Designing a minibinder against an HpcH/HpaI aldolase/citrate lyase domain

The site on this bacterial HpcH/HpaI aldolase/citrate lyase domain-containing protein poses a mixed chemical problem. Its strands offer backbone groups that need hydrogen-bond partners, while its helices set hydrophobic side chains among charged and polar ones. A binder has to accommodate both with a single fold.

Target sequence: MPLVQFMGTSDLTQELRARHTQDRQPMLAAFGHCLLVARAHDRVILDGVHLDFRNESTFRAACVQGRELGFDGKTLIHPSQIDICNEVFGPSDAEVEDARFVKAAWDEAQRAGKGVAVVGGRLVENLHAVEADRVLAFAAVIANRASSPETGR

Starting binder, 89 residues: GIYDLRYPGYIVYPLAVVIDPDGNITVIVLLLYDPEDGTWYYVELDLVTRTVSVGEVDDDGEAEYSEVDDDDDFFDNLELTEVDDDDDD

The two are predicted to dock like this:
């Protein structure tokens, strides 16, 4: 049962008596605390909004920062931000490649009647296989949206 | 804000939300997983227009998208409940 937390960055900034900056340095300690609490409770946690809506490059940079901090996604202010958010928070090429190896090994183990697989010295169980499938499914969505004639090129 | 987001029979993976200037959620973006048949769905739920964009992802990694209006089971089955955080008063 996923609980979803999204950051109320404006309220948090005001409560801390901090200033908004583009690199969000004043907020990093608070974000780290919120991320630790979310992980302790198995919550999905979404980064706060990006206030500078005029510049897609600063939005992308904020998404990258949020991903690197450990947020699962981002709170947005307009639907046009969804594709960049999905691209940045979506899996990297390395994560997709690892997911393919995990899925292939799991499928082979299942065909052999085993309940576990080993990938690169790691023990893989069903929950890891489901996570690999999630990574691959999300990657497919991102690729299909990018190649669709109706959604752009 | 903390929300309990469920779709009965499916595992929900929230990706993003869109909010209006008052902080109300207007769009939910998520993946749904059907553990019975292993199917993944990418879903954008527009809570204002009550429309849904759904992409079913098959075993070949292809996604087919459709828009479904508010008479569909998606909105009837979606459970979004704000969890009360007494400390925010």

All structures and effects on binding described here are computed predictions, and none is measured. Each design mutates the incumbent, the best binder so far, and is compared with it.

The first design combines Ile25Met and Tyr65Arg, and predicted binding is essentially unchanged. In a binder loop, Met25 rests against target Phe6 as isoleucine does. In the binder's sixth strand, Tyr65 only grazes target Val141 and Arg145, and its replacement brings a positive charge near that arginine at no evident cost. The starting binder remains the incumbent.

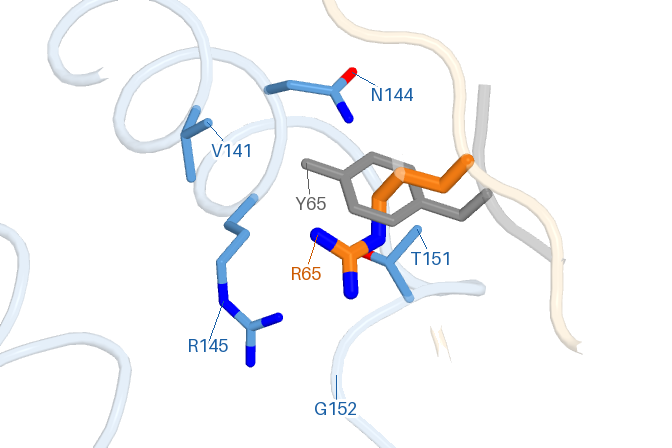
Tyr65Arg beside target Val141, Asn144 and Arg145, with the old side chain gray, the new one orange and target residues blue. Only one of the repeated predictions is pictured each time, with dashes for its possible hydrogen bonds; some don't hold up in repeat predictions, and the text doesn't count them.

With Gly1Arg and Val18Glu, predicted binding is greatly reduced. Arg1 keeps the backbone hydrogen bond to target Phe6. Val18, in the binder's second strand, lies against the target from Leu76 to Pro79 and at Ile82; glutamate gives up Pro79 and Ile82, and binder Val29 also loses Ile82. A carboxylate in this largely hydrophobic patch is the likelier cause, though it is not tested alone.

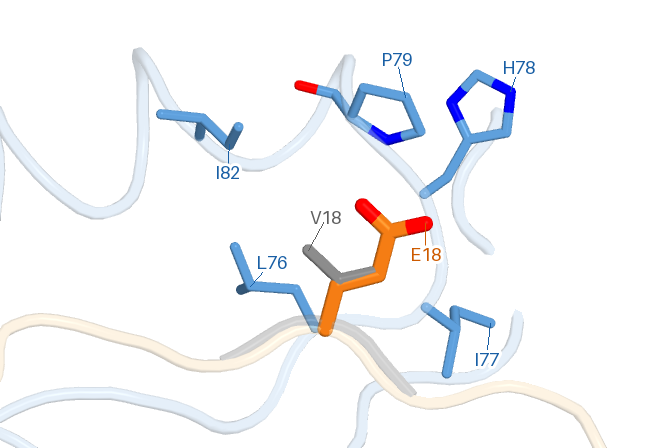
Val18Glu with target Leu76, Ile77, His78, Pro79 and Ile82.

Arg6Ile with Ala63Leu has a neutral predicted effect. Binder position 6 contacts target Met1 either way. Leu63 adds target Val141 to alanine's contact with Asn144, and binder Tyr65 gains a hydrogen bond to target Arg145, but these additions do not displace the incumbent.

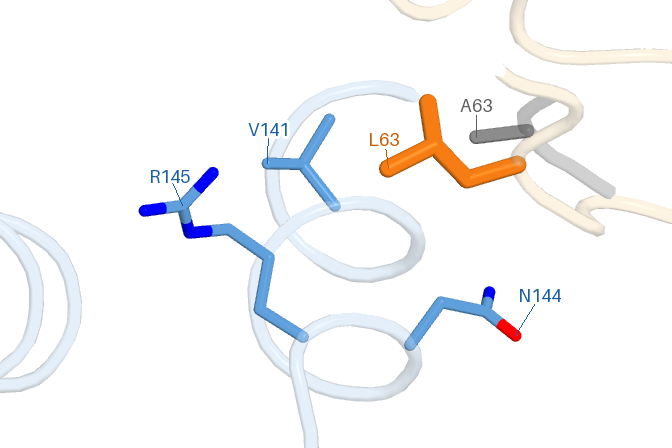
Ala63Leu with target Val141, Asn144 and Arg145.

For Gly1Thr and Val17His, the predicted effect is strongly negative. Both keep their backbone hydrogen bonds and add contact with target Phe6. His17 retains valine's target neighbours, Leu46 and Thr75, and even hydrogen-bonds to Thr75. However, binder Val18 loses target Ile82 and binder Ile25 loses target Phe6, so the larger, more polar ring may disturb the surrounding fit.

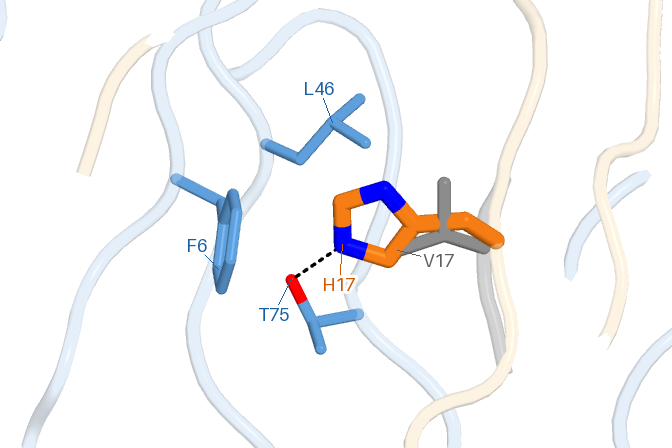
Val17His with target Phe6, Leu46 and Thr75.

Leu5Met and Val83Ala leave predicted binding about where it was. In the binder's first strand, Met5 trades a backbone hydrogen bond to target Pro2 for contact with target Val4. Shortening binder loop residue Val83 removes only a marginal contact with target Leu3. Neither mutation is kept.

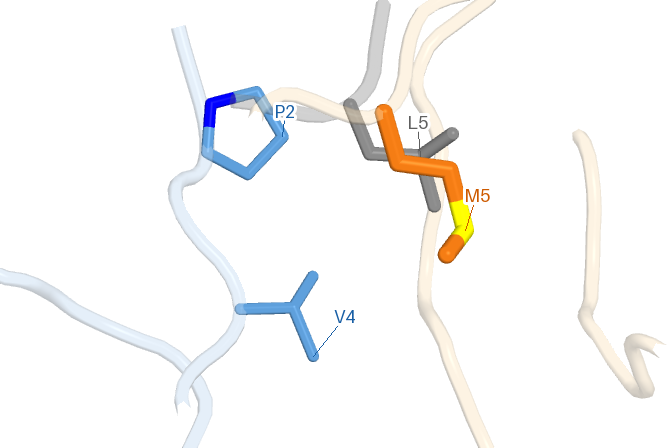
Leu5Met with target Pro2 and Val4.

Predicted binding is also unchanged by Ile19Val and Glu62Ile. The shorter Val19 loses target Val49 but keeps Thr75 and the backbone hydrogen bond to Leu76, which suggests that the Val49 contact is dispensable. Binder position 62 stays on the fringe of target Asn144.

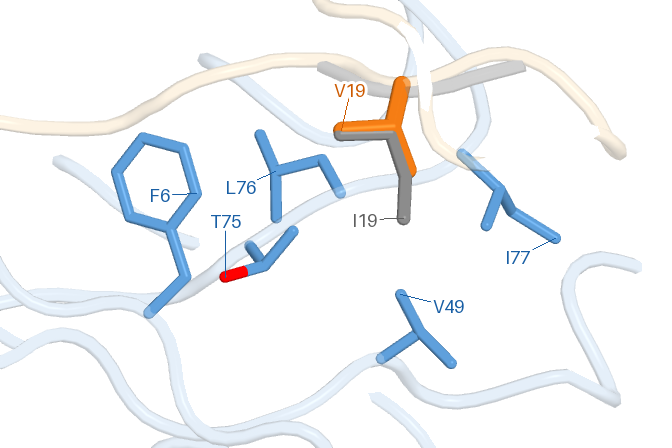
Ile19Val with target Val49, Thr75 and Leu76.

Tyr3Gln together with Tyr42Val sharply reduces predicted binding. Gln3 preserves the backbone bond to target Val4 and the contact with Phe6. In the binder's fourth strand, Val42 still touches target Val141 but loses tyrosine's hydrogen bond to Asn86 and its contact with Arg145. Binder Leu5, Ala16 and Val17 also lose interactions. Removing Tyr42's reach and hydroxyl is a plausible cause, although the loss of Tyr3 may contribute.

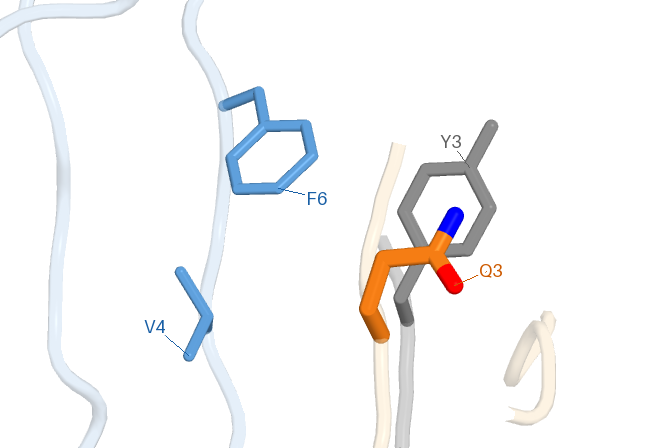
Tyr3Gln with target Val4 and Phe6.

The next design carries Pro14Asp and Leu31Phe, and its predicted effect is negative. Asp14 leaves proline's hydrophobic target partners, Val4 and Val44, for a salt bridge with Arg134 and contact with Phe138. Phe31 adds target Ala137 to leucine's contact with Phe138. Meanwhile binder Leu15 loses target Phe138 and binder Ala16 loses target Leu76, so the salt bridge seems to come at the expense of the second strand's seating.

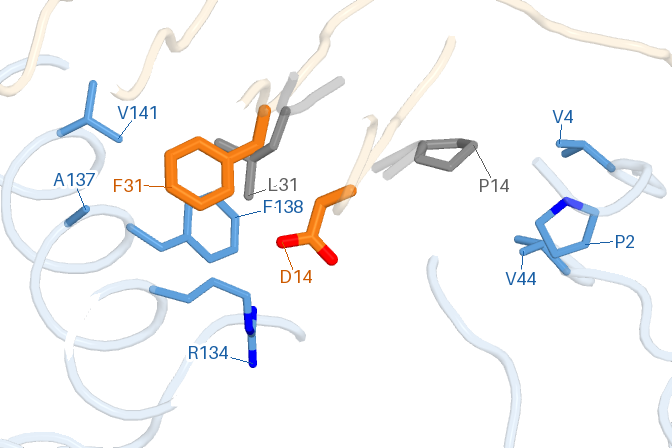
Pro14Asp and Leu31Phe with target Val4, Val44, Arg134, Ala137 and Phe138.

Tyr13Asp and Ala63Val improve predicted binding. Where Tyr13 simply leans on target Arg134, aspartate forms a salt bridge with it. Val63 extends alanine's contact with target Asn144 to Ala140 and Val141 on the same helix, and binder Trp40 gains a hydrogen bond to the backbone of target Val130. Charge pairing and a closer fit could both help. This design becomes the incumbent, and both mutations carry forward.

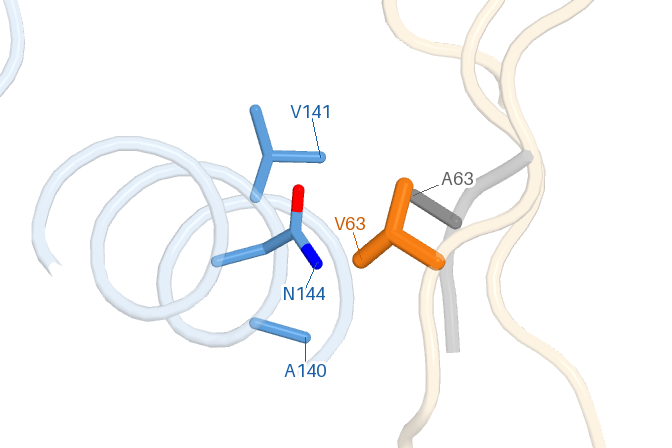
Ala63Val with target Ala140, Val141 and Asn144.

With Ala16Met and Trp40Glu, predicted binding falls steeply. Met16 reaches beyond target Leu76 to Ile82 and Cys85, while binder Val18 loses Ile82. Glu40 forms a salt bridge with target Arg134 but surrenders tryptophan's interactions with Val130 and Asp133. Crowding at position 16, loss of the broad ring at 40, or both could be responsible.

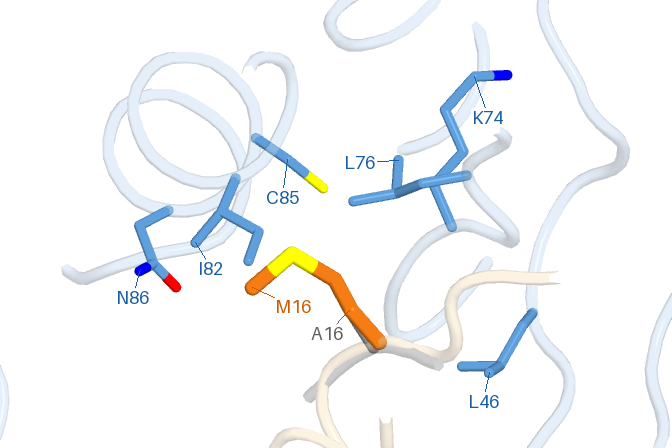
Ala16Met with target Leu76, Ile82 and Cys85.

Tyr33Phe and Tyr42Arg have a strongly negative predicted effect. Without its hydroxyl, binder residue 33 no longer holds contact with target Val130, and binder Trp40 loses that residue too. Arg42 lacks the hydrogen bond to target Asn86 and sits close to the like charge of Arg145. Both replacements of Tyr42 thus lose the Asn86 bond, which hints that it matters, though each has a companion mutation.

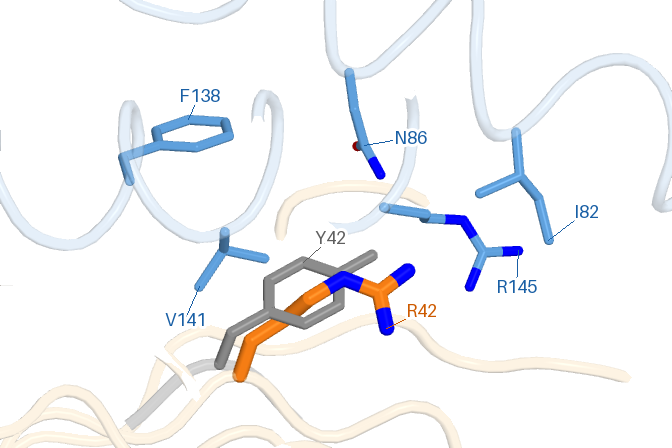
Tyr42Arg with target Asn86, Val141 and Arg145.

Arg6Lys with Leu31Phe makes no appreciable difference to predicted binding, and the incumbent stands. Lys6 still meets target Met1. Phe31, in the binder's third strand, keeps target Phe138 and exchanges Arg134 for Ala137. Its tolerance here points to Pro14Asp as the source of the earlier loss, although the background differs.

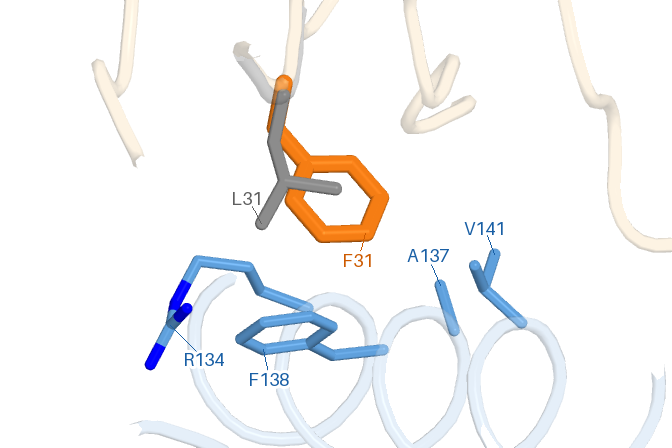
Leu31Phe with target Arg134, Ala137 and Phe138.

Under Asp13Gln and Tyr65Glu, predicted binding is again unchanged. Gln13 gives up the salt bridge to target Arg134 and only brushes Val44, while Glu65 turns a contact with target Arg145 into a salt bridge. The changes may offset each other, or neither bridge may count for much. The incumbent keeps Asp13.

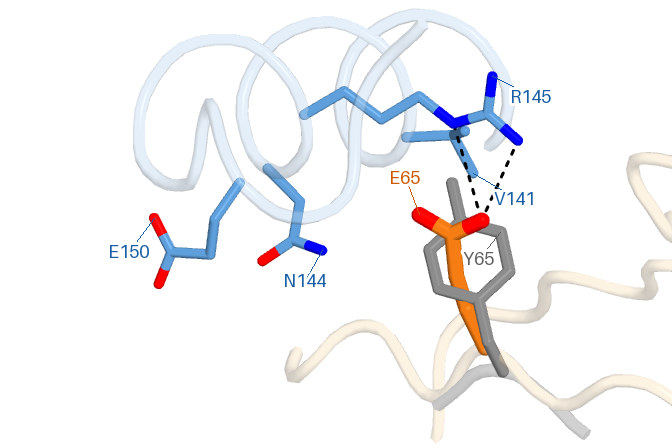
Tyr65Glu with target Val141, Asn144 and Arg145.

For Gly61Tyr and Tyr65Trp, both in the binder's sixth strand, the predicted effect is positive. Gly61 hardly reaches target Ala140, whereas tyrosine covers Asp133, Leu136 and Ala137 and hydrogen-bonds to Asp133. Trp65 keeps target Arg145, adds Val141 and hydrogen-bonds to Asn144. Binder Trp40 shifts from target Val130 to Ala137. Rings bearing polar groups plausibly suit this partly hydrophobic helix, though their separate contributions are unknown. Both mutations pass into the new incumbent.

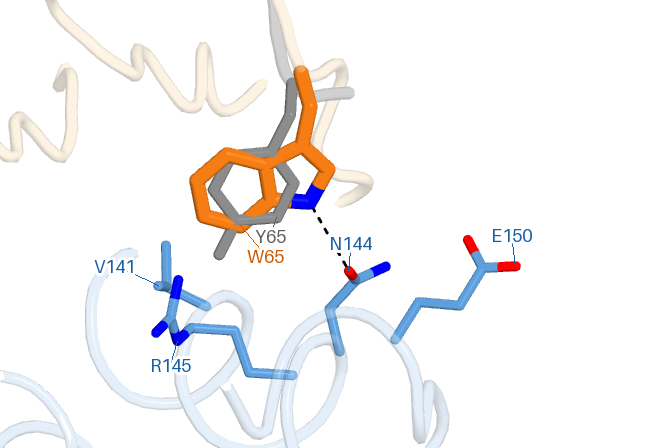
Tyr65Trp with target Val141, Asn144 and Arg145.

Leu15Asp and Asp88Arg greatly reduce predicted binding. In the incumbent, Leu15 lies against target Phe138, and loop residue Asp88 forms a salt bridge with target Arg43. The mutant cannot be placed reliably on the target, so its contacts offer no explanation. Either a carboxylate beside the aromatic ring or a charge reversal beside the arginine could be unfavorable.

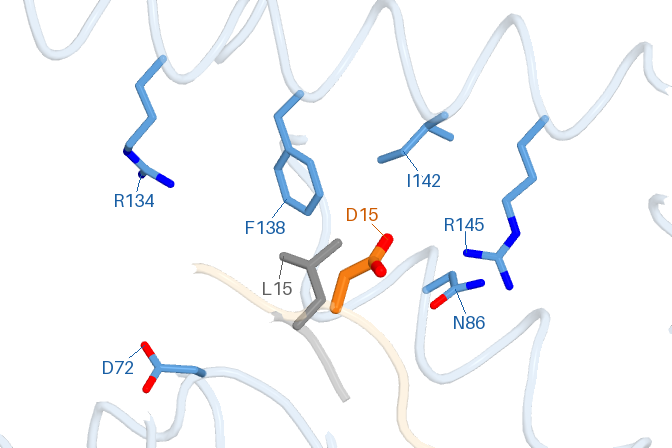
Leu15Asp with target Arg134, Phe138 and Ile142.

The best design overall carries Tyr13Asp, Gly61Tyr, Ala63Val and Tyr65Trp. Its predicted binding is improved over the start, and its interface is modelled with confidence.

Final sequence: GIYDLRYPGYIVDPLAVVIDPDGNITVIVLLLYDPEDGTWYYVELDLVTRTVSVGEVDDDYEVEWSEVDDDDDFFDNLELTEVDDDDDD

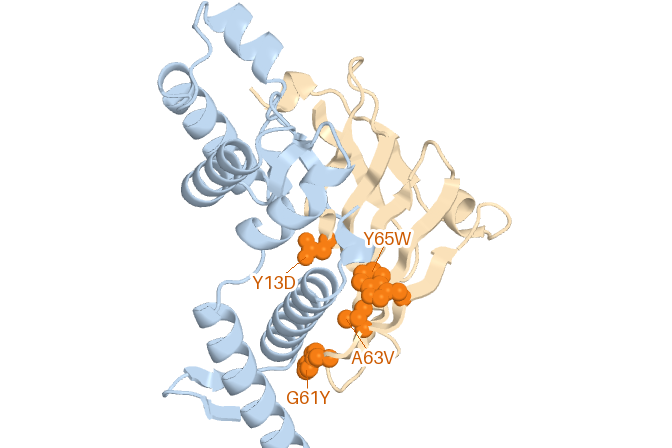
The final complex, with the target pale blue, the binder pale orange and side chains that differ from the start as orange spheres.

The predictions favor a binder that keeps backbone pairing with target Val4, Phe6 and Leu76, and places compact, nonpolar side chains along its second strand: Pro14, Leu15, Ala16, Val17 and Val18. Designs adding charge or bulk there all fare worse, though each carries a second mutation. Against the target helix from Val130 to Arg145, they favor binder Trp40, Tyr61 and Trp65 for broad coverage, Val63 between the latter pair, and Tyr42 reaching across to target Asn86. Binder Asp13 and Asp88 complement target Arg134 and Arg43, but their individual worth is uncertain, while binder positions 6, 19, 25 and 31 tolerate conservative changes. Above all, the predictions argue against trading an established hydrophobic or aromatic fit at the heart of the interface for a new salt bridge or hydrogen bond.